Nanobody variants against a CRM domain-containing protein

The starting design was a 121-residue nanobody (VHH) modelled against a CRM domain-containing protein from Methanomicrobiales. All structures and binding outcomes described here were computed, not measured.

Target sequence, possibly one domain of the protein: MPTKYDTSGIQTLKPTIWVGKHGVTPEVAGEIRAQLEVRDMIKIKWLKNTPMDPLAVVNGTGGVVVATRGRTMVIARKRG

Starting nanobody: EVQLVESGGGLVQPGGSLRLSCAASGFTFSIVAMYWVRQAPGKGLEWVSEIEAFENDTKYPDSVKGRFTISRDNAKNTLYLQMNSLRPEDTAVYYCAKSALGYGPGDFEYRGQGTLVTVSS

Predicted complex (target, then binder):
């Protein structure tokens, strides 16, 4: 069945992972993968002055970046 | 394996204070939000406090605001809850939690075994 990402609640998601000056490190990618094991979507927050990097997120986690707003990014579990 | 171990509970008189600790392992503590939740006898889980990563931003429900203070020590992988001006209605098992979902029922994953706080004269 095709996957559709339900975005109706993304404004109410709270950030659960913070990305600091070192970017999407193996530790950050691992935590994103761990949270996506138990949730369909998560929100992460990029600290001030850290360049946001959606490609690093996709490459490191296999997730899908479904929204970006300000310093926050919503990532969904990829559905086949 | 994620492990969370709460400690510091006990029996205290109304108006007293306690400091709870939570030792964390099995994940990168410094980059995630952490929470305290509690379960009073016969009730569901109630969110008690939240602390964000890095910035020390904290949140509390009105029932504990001004009396409870959450803090973290990222170097020691430890979460704390300082509880002051305790009331009998604060009696509960207190859990620390790592959560991806926020505050709703079933939203708290990777909680520990809990530590009992009894507030009674």
């Amino acid at each position: 069945m095709p996957t559709k990402y339900d975005t109706s609640g993304i404004q109410t998601l709270k950030p659960t992972i913070w990305v600091g000056k070192h970017g999407v490190t193996p530790e950050v990618a691992g935590e994103i993968r761990a949270q996506l094991e138990v949730r369909d979507m998560i929100k992460i927050k990029w600290l001030k002055n850290t360049p946001m990097d959606p490609l690093a997120v996709v490459n490191g986690t296999g997730g899908v970046v479904v929204a970006t707003r300000g310093r926050t990014m919503v990532i969904a579990r990829k559905r086949g | 394996e994620v492990q969370l171990v709460e400690s510091g509970g006990g029996l205290v008189q109304p108006g007293g204070s306690l400091r709870l600790s939570c030792a964390a392992s099995g994940f990168t503590f410094s980059i995630v939000a952490m929470y305290w939740v509690r379960q009073a006898p016969g009730k569901g889980l109630e969110w008690v406090s939240e602390i964000e990563a890095f910035e020390n931003d904290t949140k509390y429900p009105d029932s504990v605001k001004g009396r409870f203070t959450i803090s973290r020590d990222n170097a020691k992988n430890t979460l704390y809850l300082q509880m002051n001006s305790l009331r009998p209605e604060d009696t509960a098992v207190y859990y620390c939690a790592k959560s991806a979902l926020g505050y709703g029922p079933g939203d708290f994953e990777y909680r520990g075994q809990g530590t009992l706080v009894t507030v009674s004269s």

Numbering is sequential along each chain and follows no antibody scheme. Residues belong to the binder unless marked as the target's.

All three binding loops met the target. In CDR1, I31 and A33 formed backbone-to-backbone hydrogen bonds with target W18 and T16, while T28, I31 and V32 lay against the helix carrying target E27, V28 and E31. In CDR2, E52, A53 and F54 gathered around target W18, a strand residue. In CDR3, K98 formed a salt bridge with target E31, and A100, L101, Y103 and E109 between them covered target K14, Q35, V38 and R39. Each variant was built from and compared with the best design so far, called the reference.

Variant 1. Swapping in I31P gave a far weaker predicted binder. I31 had rested against target V28 and E31 and hydrogen-bonded to the backbone of target W18, but the variant could not be placed reliably. Proline lacks an amide hydrogen and restricts the backbone, so it probably disrupted this pairing.

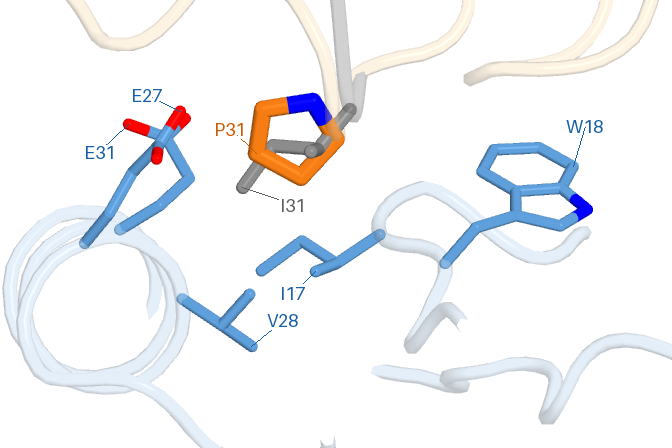
I31P near target W18, V28 and E31, with the old side chain in gray, the new one in orange and target residues in blue. Here and below, any dashes link polar atoms that lie close in one sampled model; some don't hold up in repeat predictions, and the text doesn't count them.

Variant 2. Relative to the reference, E109D left the predicted association about the same and was not kept. The shorter CDR3 acid still touched target V38 and gained a salt bridge with target R39, while A100 lost contact with target Q35. The gain and loss may have cancelled.

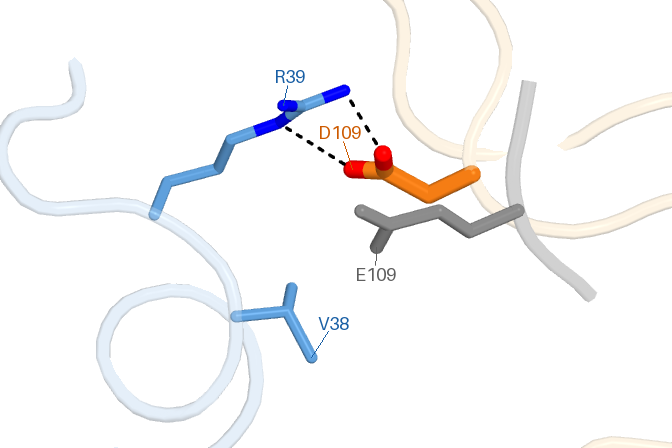
E109D beside target V38 and R39.

Variant 3. The pair modelled here was D57E/S99L, and it appeared to enhance binding, becoming the reference. Position 57 in CDR2 had no lasting target contact with either acid. In CDR3, serine had only grazed target T16, whereas leucine lay against target Q35 and R39, taking over from A100. Leucine plausibly suited the carbon stretches of those polar side chains, although this variant alone could not separate the two substitutions.

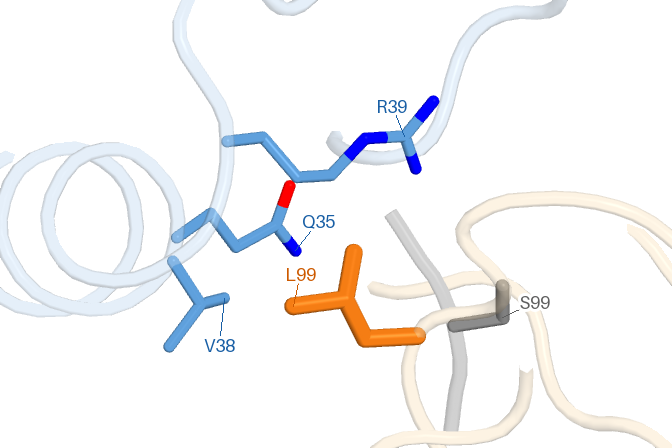
S99L beside target Q35, V38 and R39.

Variant 4. Applied to the reference, A53W strongly disfavored predicted binding. The CDR2 alanine had sat against target W18, and with tryptophan no dependable binding arrangement emerged. There was probably too little room for a second large ring.

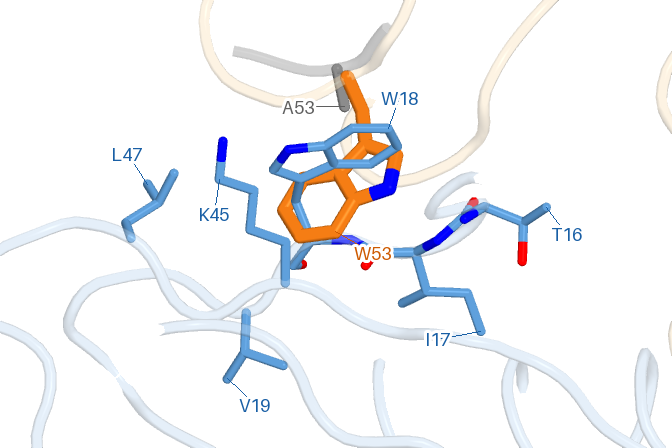
A53W laid onto the earlier design's pose, near target W18, K45 and L47.

Variant 5. With A33K/L99G swapped in, the modelled binder ended up weaker. K33 in CDR1 kept alanine's contact with target W18, added packing against target T16 and hydrogen-bonded to the backbones of target P15 and T16. G99, however, gave up leucine's packing against target Q35 and R39. I31 also lost contact with target E31, and E50 lost a salt bridge with target K14. These losses apparently outweighed the new bonds.

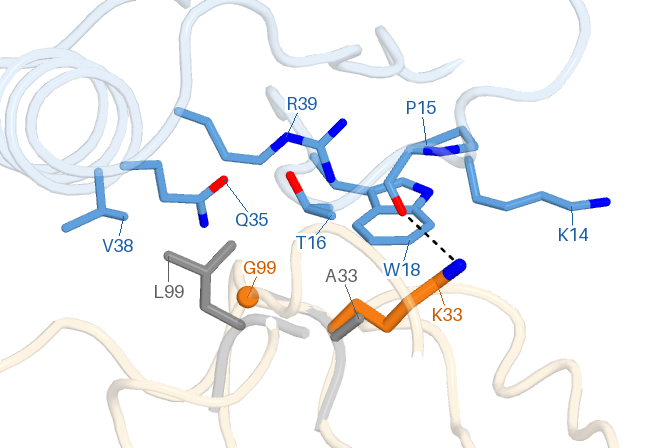
A33K/L99G with target P15, T16, W18, Q35 and R39.

Variant 6. Compared with the reference, L101Q strengthened the predicted association and was carried forward. Both side chains at this CDR3 position lay against target R39, so the contacts did not explain the gain. A polar amide may simply have suited the surroundings of an arginine better than leucine did.

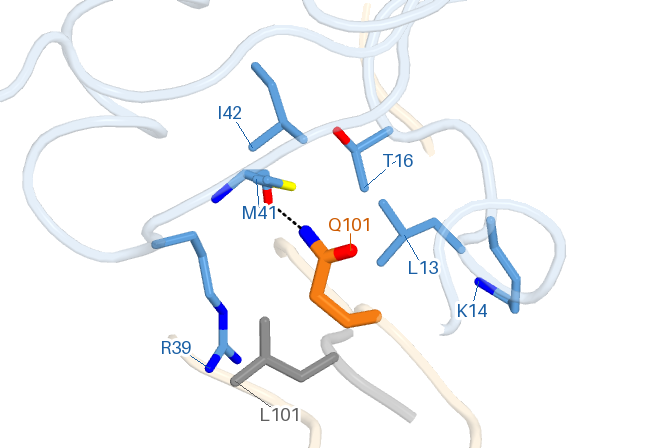
L101Q near target L13, R39 and M41, with the old binder laid onto the new pose.

Variant 7. V32A/G102L was modelled next and appeared to impair binding severely. V32 in CDR1 had leaned on target E31, and G102 in CDR3 had just brushed target K14. The variant had no trustworthy placement. Lost packing at 32 or crowding at 102 could each have been responsible.

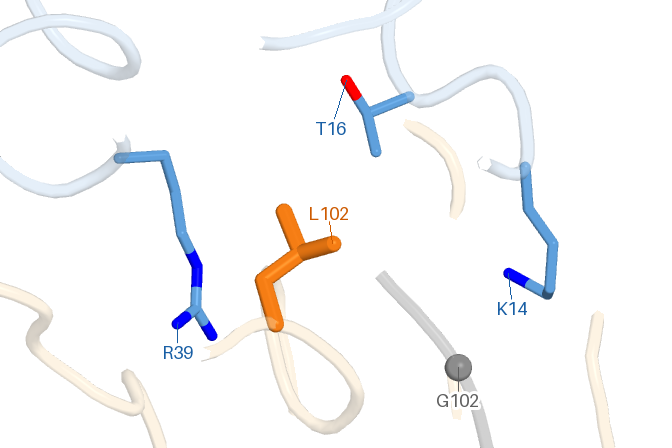
G102L laid onto the earlier design's pose, near target K14, T16 and R39.

Variant 8. Introduced into the reference, F27N heavily disfavored computed binding. This CDR1 position hardly met the target, skimming target E31 before and target E27 afterward. Yet T28 gained a hydrogen bond to target E31, and Y35 traded its hydrogen bond to target K14 for simple packing. The phenylalanine may have supported the loop's shape from within.

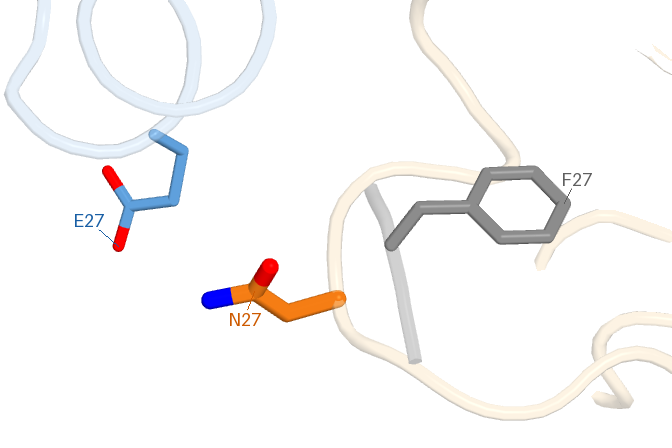
F27N near target E27, with the old binder laid onto the new pose.

Variant 9. Swapping in K98R produced a weaker predicted binder. Arginine preserved the CDR3 salt bridge with target E31, and L99 and Y103 gained hydrogen bonds. However, T28, Y35 and L99 lost their respective interactions with target E27, K14 and T16, and K59 came near the like charge of target K14. The bulkier arginine seemed to keep the charge pair at its neighbors' expense.

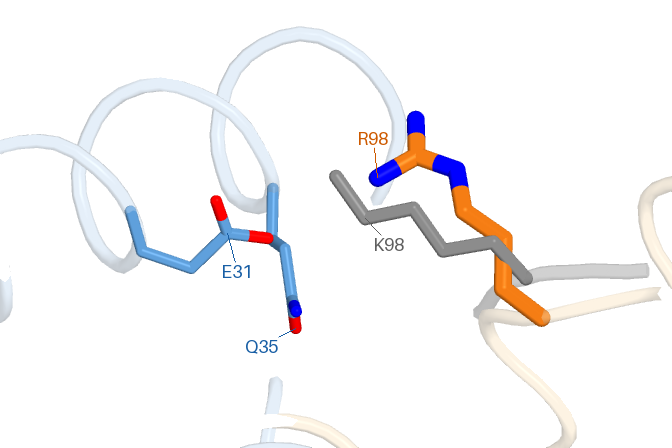
K98R beside target E31 and Q35.

Variant 10. Relative to the reference, L99S weakened the modelled association. Leucine had covered target T16, Q35 and R39, whereas serine scarcely reached the first two. A100 resumed its contacts with target Q35 and R39, and Y35 lost its bond to target K14. This reversal isolated position 99, supporting leucine as a source of the gain in variant 3.

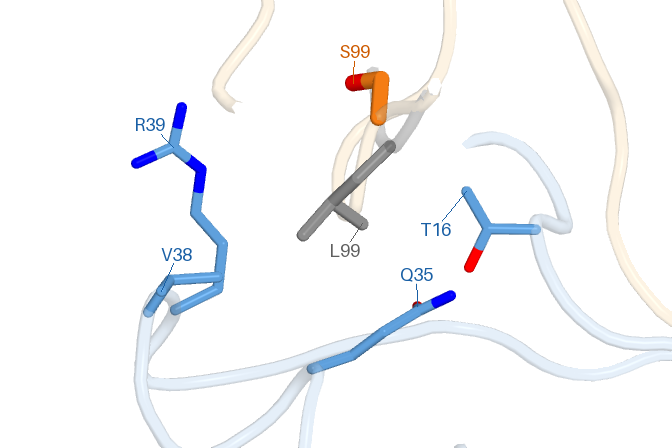
L99S beside target T16, Q35 and R39.

Variant 11. The model here carried F54V/A100L, which appeared to impair binding. V54 in CDR2 still touched target W18 and L47, though presumably with less surface than the aromatic ring. In CDR3, A100 had only grazed the target, while L100 made a backbone hydrogen bond to target R39. The bond from Y35 to target K14 and a salt bridge from E109 to target R39 disappeared. Neither substitution could be blamed alone.

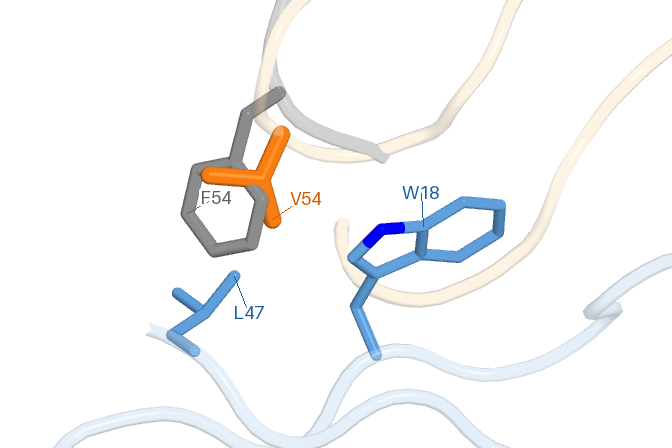
F54V beside target W18 and L47.

Variant 12. Applied to the reference, Y35G/Q101S greatly disfavored predicted binding. Removing the CDR1 tyrosine erased its hydrogen bond to target K14, while S101 still touched target R39. L99 slipped off target T16 and Q35, Y103 reached target L13, and D107 exchanged its backbone hydrogen bond to target R39 for a salt bridge. Losing the large ring may have unsettled CDR3, but the serine could also have contributed.

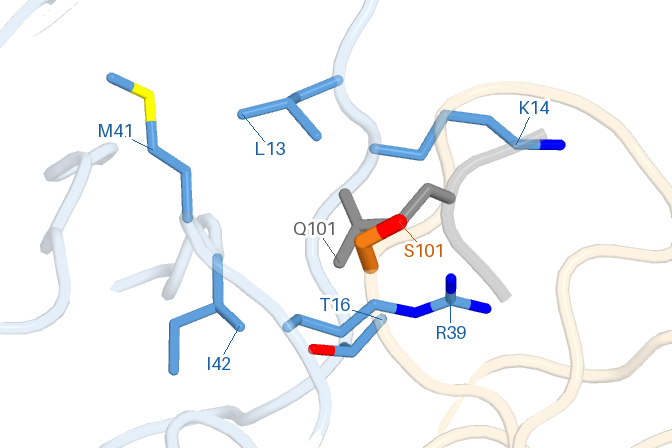
Q101S near target L13, R39 and M41.

Variant 13. With G102Y in place, the binder came out weaker in the prediction. Where glycine had hardly reached target K14, tyrosine lay against target T12 and L13. Q101 also gained a backbone bond with target K14, and D107 a salt bridge with target R39. The added contacts did not explain the decline; perhaps CDR3 needed glycine's backbone freedom here.

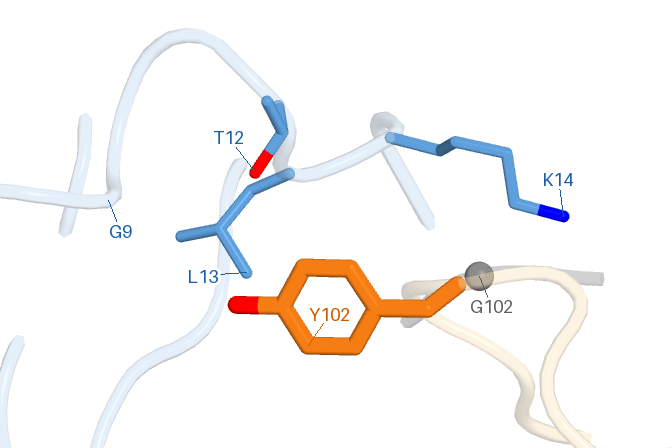
G102Y beside target T12, L13 and K14.

Variant 14. Against the reference, A53L/E109H sharply weakened the predicted association. L53 stayed against target W18, while H109 kept target V38 but lost both packing and the salt bridge with target R39. Y103 replaced Y35 as hydrogen-bond partner to target K14. Losing the negative charge was a plausible cost, as was extra bulk at 53, but the two were not separated.

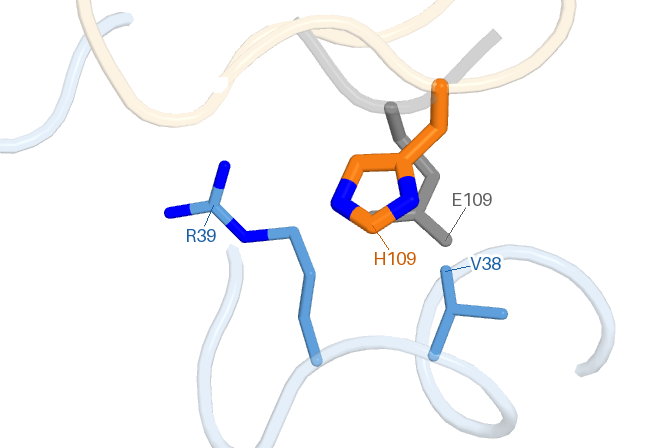
E109H beside target V38 and R39.

Variant 15. When I31M/A33G was modelled, it appeared to impair binding greatly. The original CDR1 residues had paired with the backbones of target W18 and T16, and isoleucine had nestled against target I17, V28 and E31. No reliable complex was obtained for the variant. An unbranched methionine and a flexible glycine may together have loosened this segment.

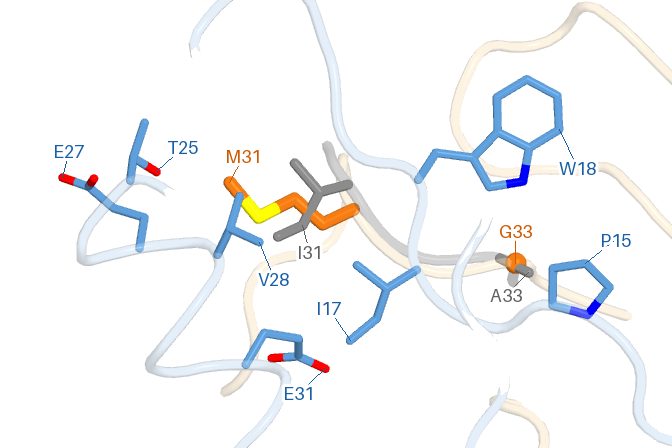
I31M/A33G near target I17, W18, V28 and E31.

Variant 16. Added to the reference, I31L/A100L strongly disfavored computed binding. L31 retained the backbone bond with target W18 and contact with target V28, but touched target E27 in place of I17 and E31. L100 again bonded to target R39 through its backbone, and E55 gained a salt bridge with target K45. Meanwhile T28, Y35 and L99 lost interactions with target E27, K14 and T16. Altered branching at 31, bulk at 100 or both may have spoiled the fit.

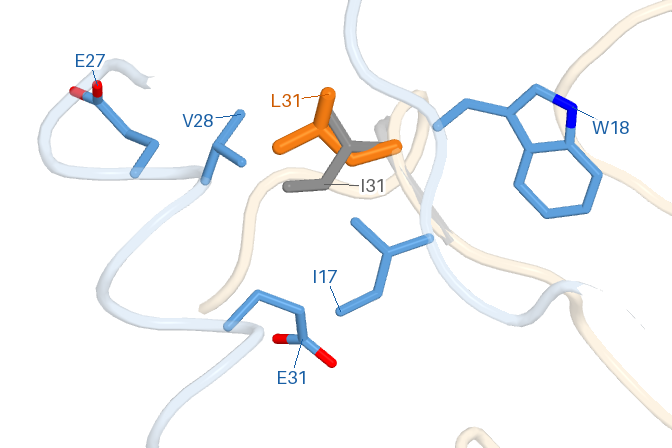
I31L near target I17, W18, E27, V28 and E31.

Variant 17. Swapping in A100K left a much weaker predicted binder. Like alanine, lysine made only glancing contact, but hydrogen bonds from Y35 to target K14 and from the D107 backbone to target R39 were lost, and K59 approached target K14. A long, positive side chain probably fitted poorly near the positive target K14 and R39.

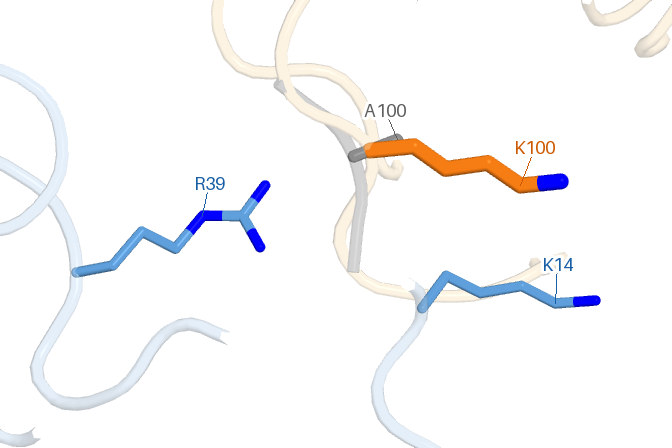
A100K near target K14 and R39.

Variant 18. Relative to the reference, N56G strengthened the predicted association, and this variant became the reference. Neither residue at this CDR2 position made persistent target contact, so direct interactions offered no explanation. Glycine may have eased the turn next to the residues surrounding target W18.

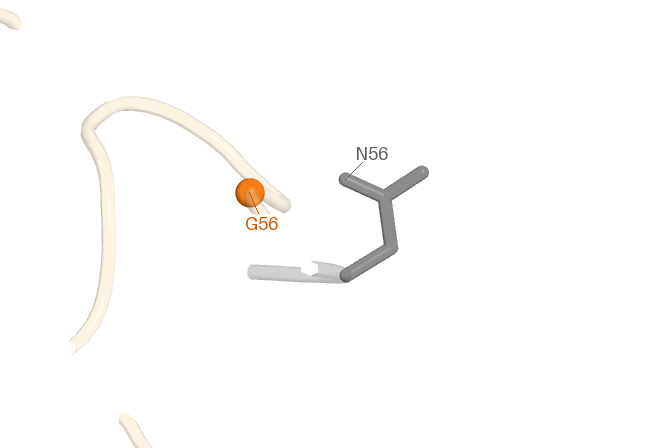
N56G, with no target residue close enough to be drawn.

Variant 19. The substitution modelled here was Q101G, and it appeared to impair binding. In the reference, glutamine now lay against target L13 and R39 and hydrogen-bonded to the backbone of target M41. Glycine replaced these with a backbone bond to target Q35. Neighboring residues found new contacts, but L99 left target Q35 and Y103 left target K14, suggesting that glutamine had helped position CDR3.

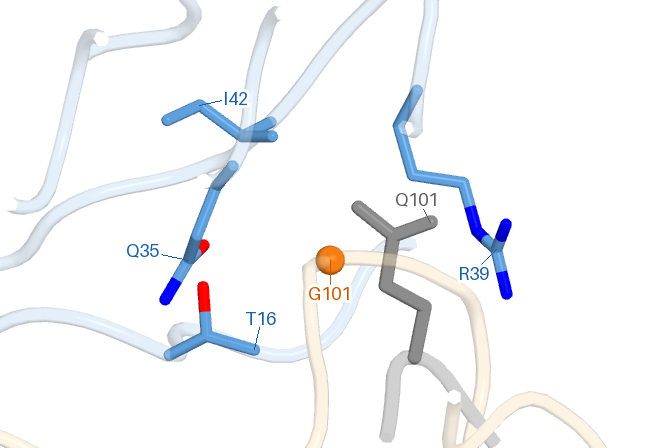
Q101G near target T16, Q35 and R39, with the old binder laid onto the new pose.

The best design overall was variant 18, which carried N56G/D57E/S99L/L101Q. It was predicted to bind far better than the start, with a confidently modelled interface.

Its sequence: EVQLVESGGGLVQPGGSLRLSCAASGFTFSIVAMYWVRQAPGKGLEWVSEIEAFEGETKYPDSVKGRFTISRDNAKNTLYLQMNSLRPEDTAVYYCAKLAQGYGPGDFEYRGQGTLVTVSS

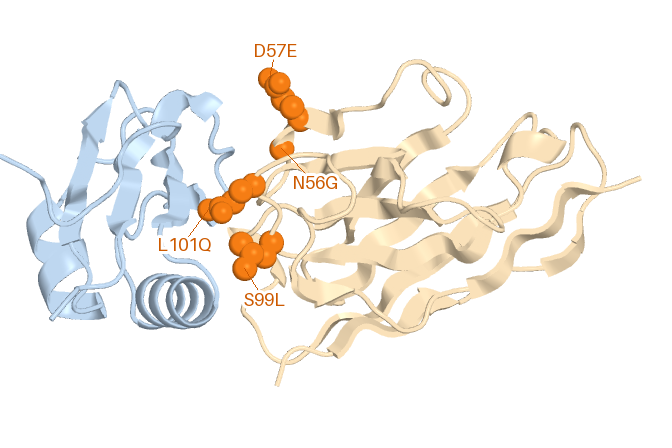
The whole final complex, with the target pale blue, the binder pale orange and the side chains that differ from the start as orange spheres.

Around target W18 and the neighboring helix, the predictions favored a close fit: a branched isoleucine at 31 with its backbone paired to the target strand, valine at 32, small alanines at 33 and 53, and an aromatic ring at 54. The preferences at 32, 33 and 54 rested only on paired substitutions. Lysine at 98 was favored over arginine opposite target E31.

Around target Q35 and R39, the predictions favored a hydrophobic leucine at 99, a long polar glutamine at 101 and probably an acid of either length at 109. Positions with little direct contact mattered too, with phenylalanine preferred at 27, alanine at 100, and glycine at 56 and 102.

The models argued against proline at 31, bulk at 53, 100 or 102, very small residues at 99 or 101, and added positive charge near target K14 and R39. Several variants gained hydrogen bonds or salt bridges and still ranked lower, so a new contact was best judged together with what it displaced.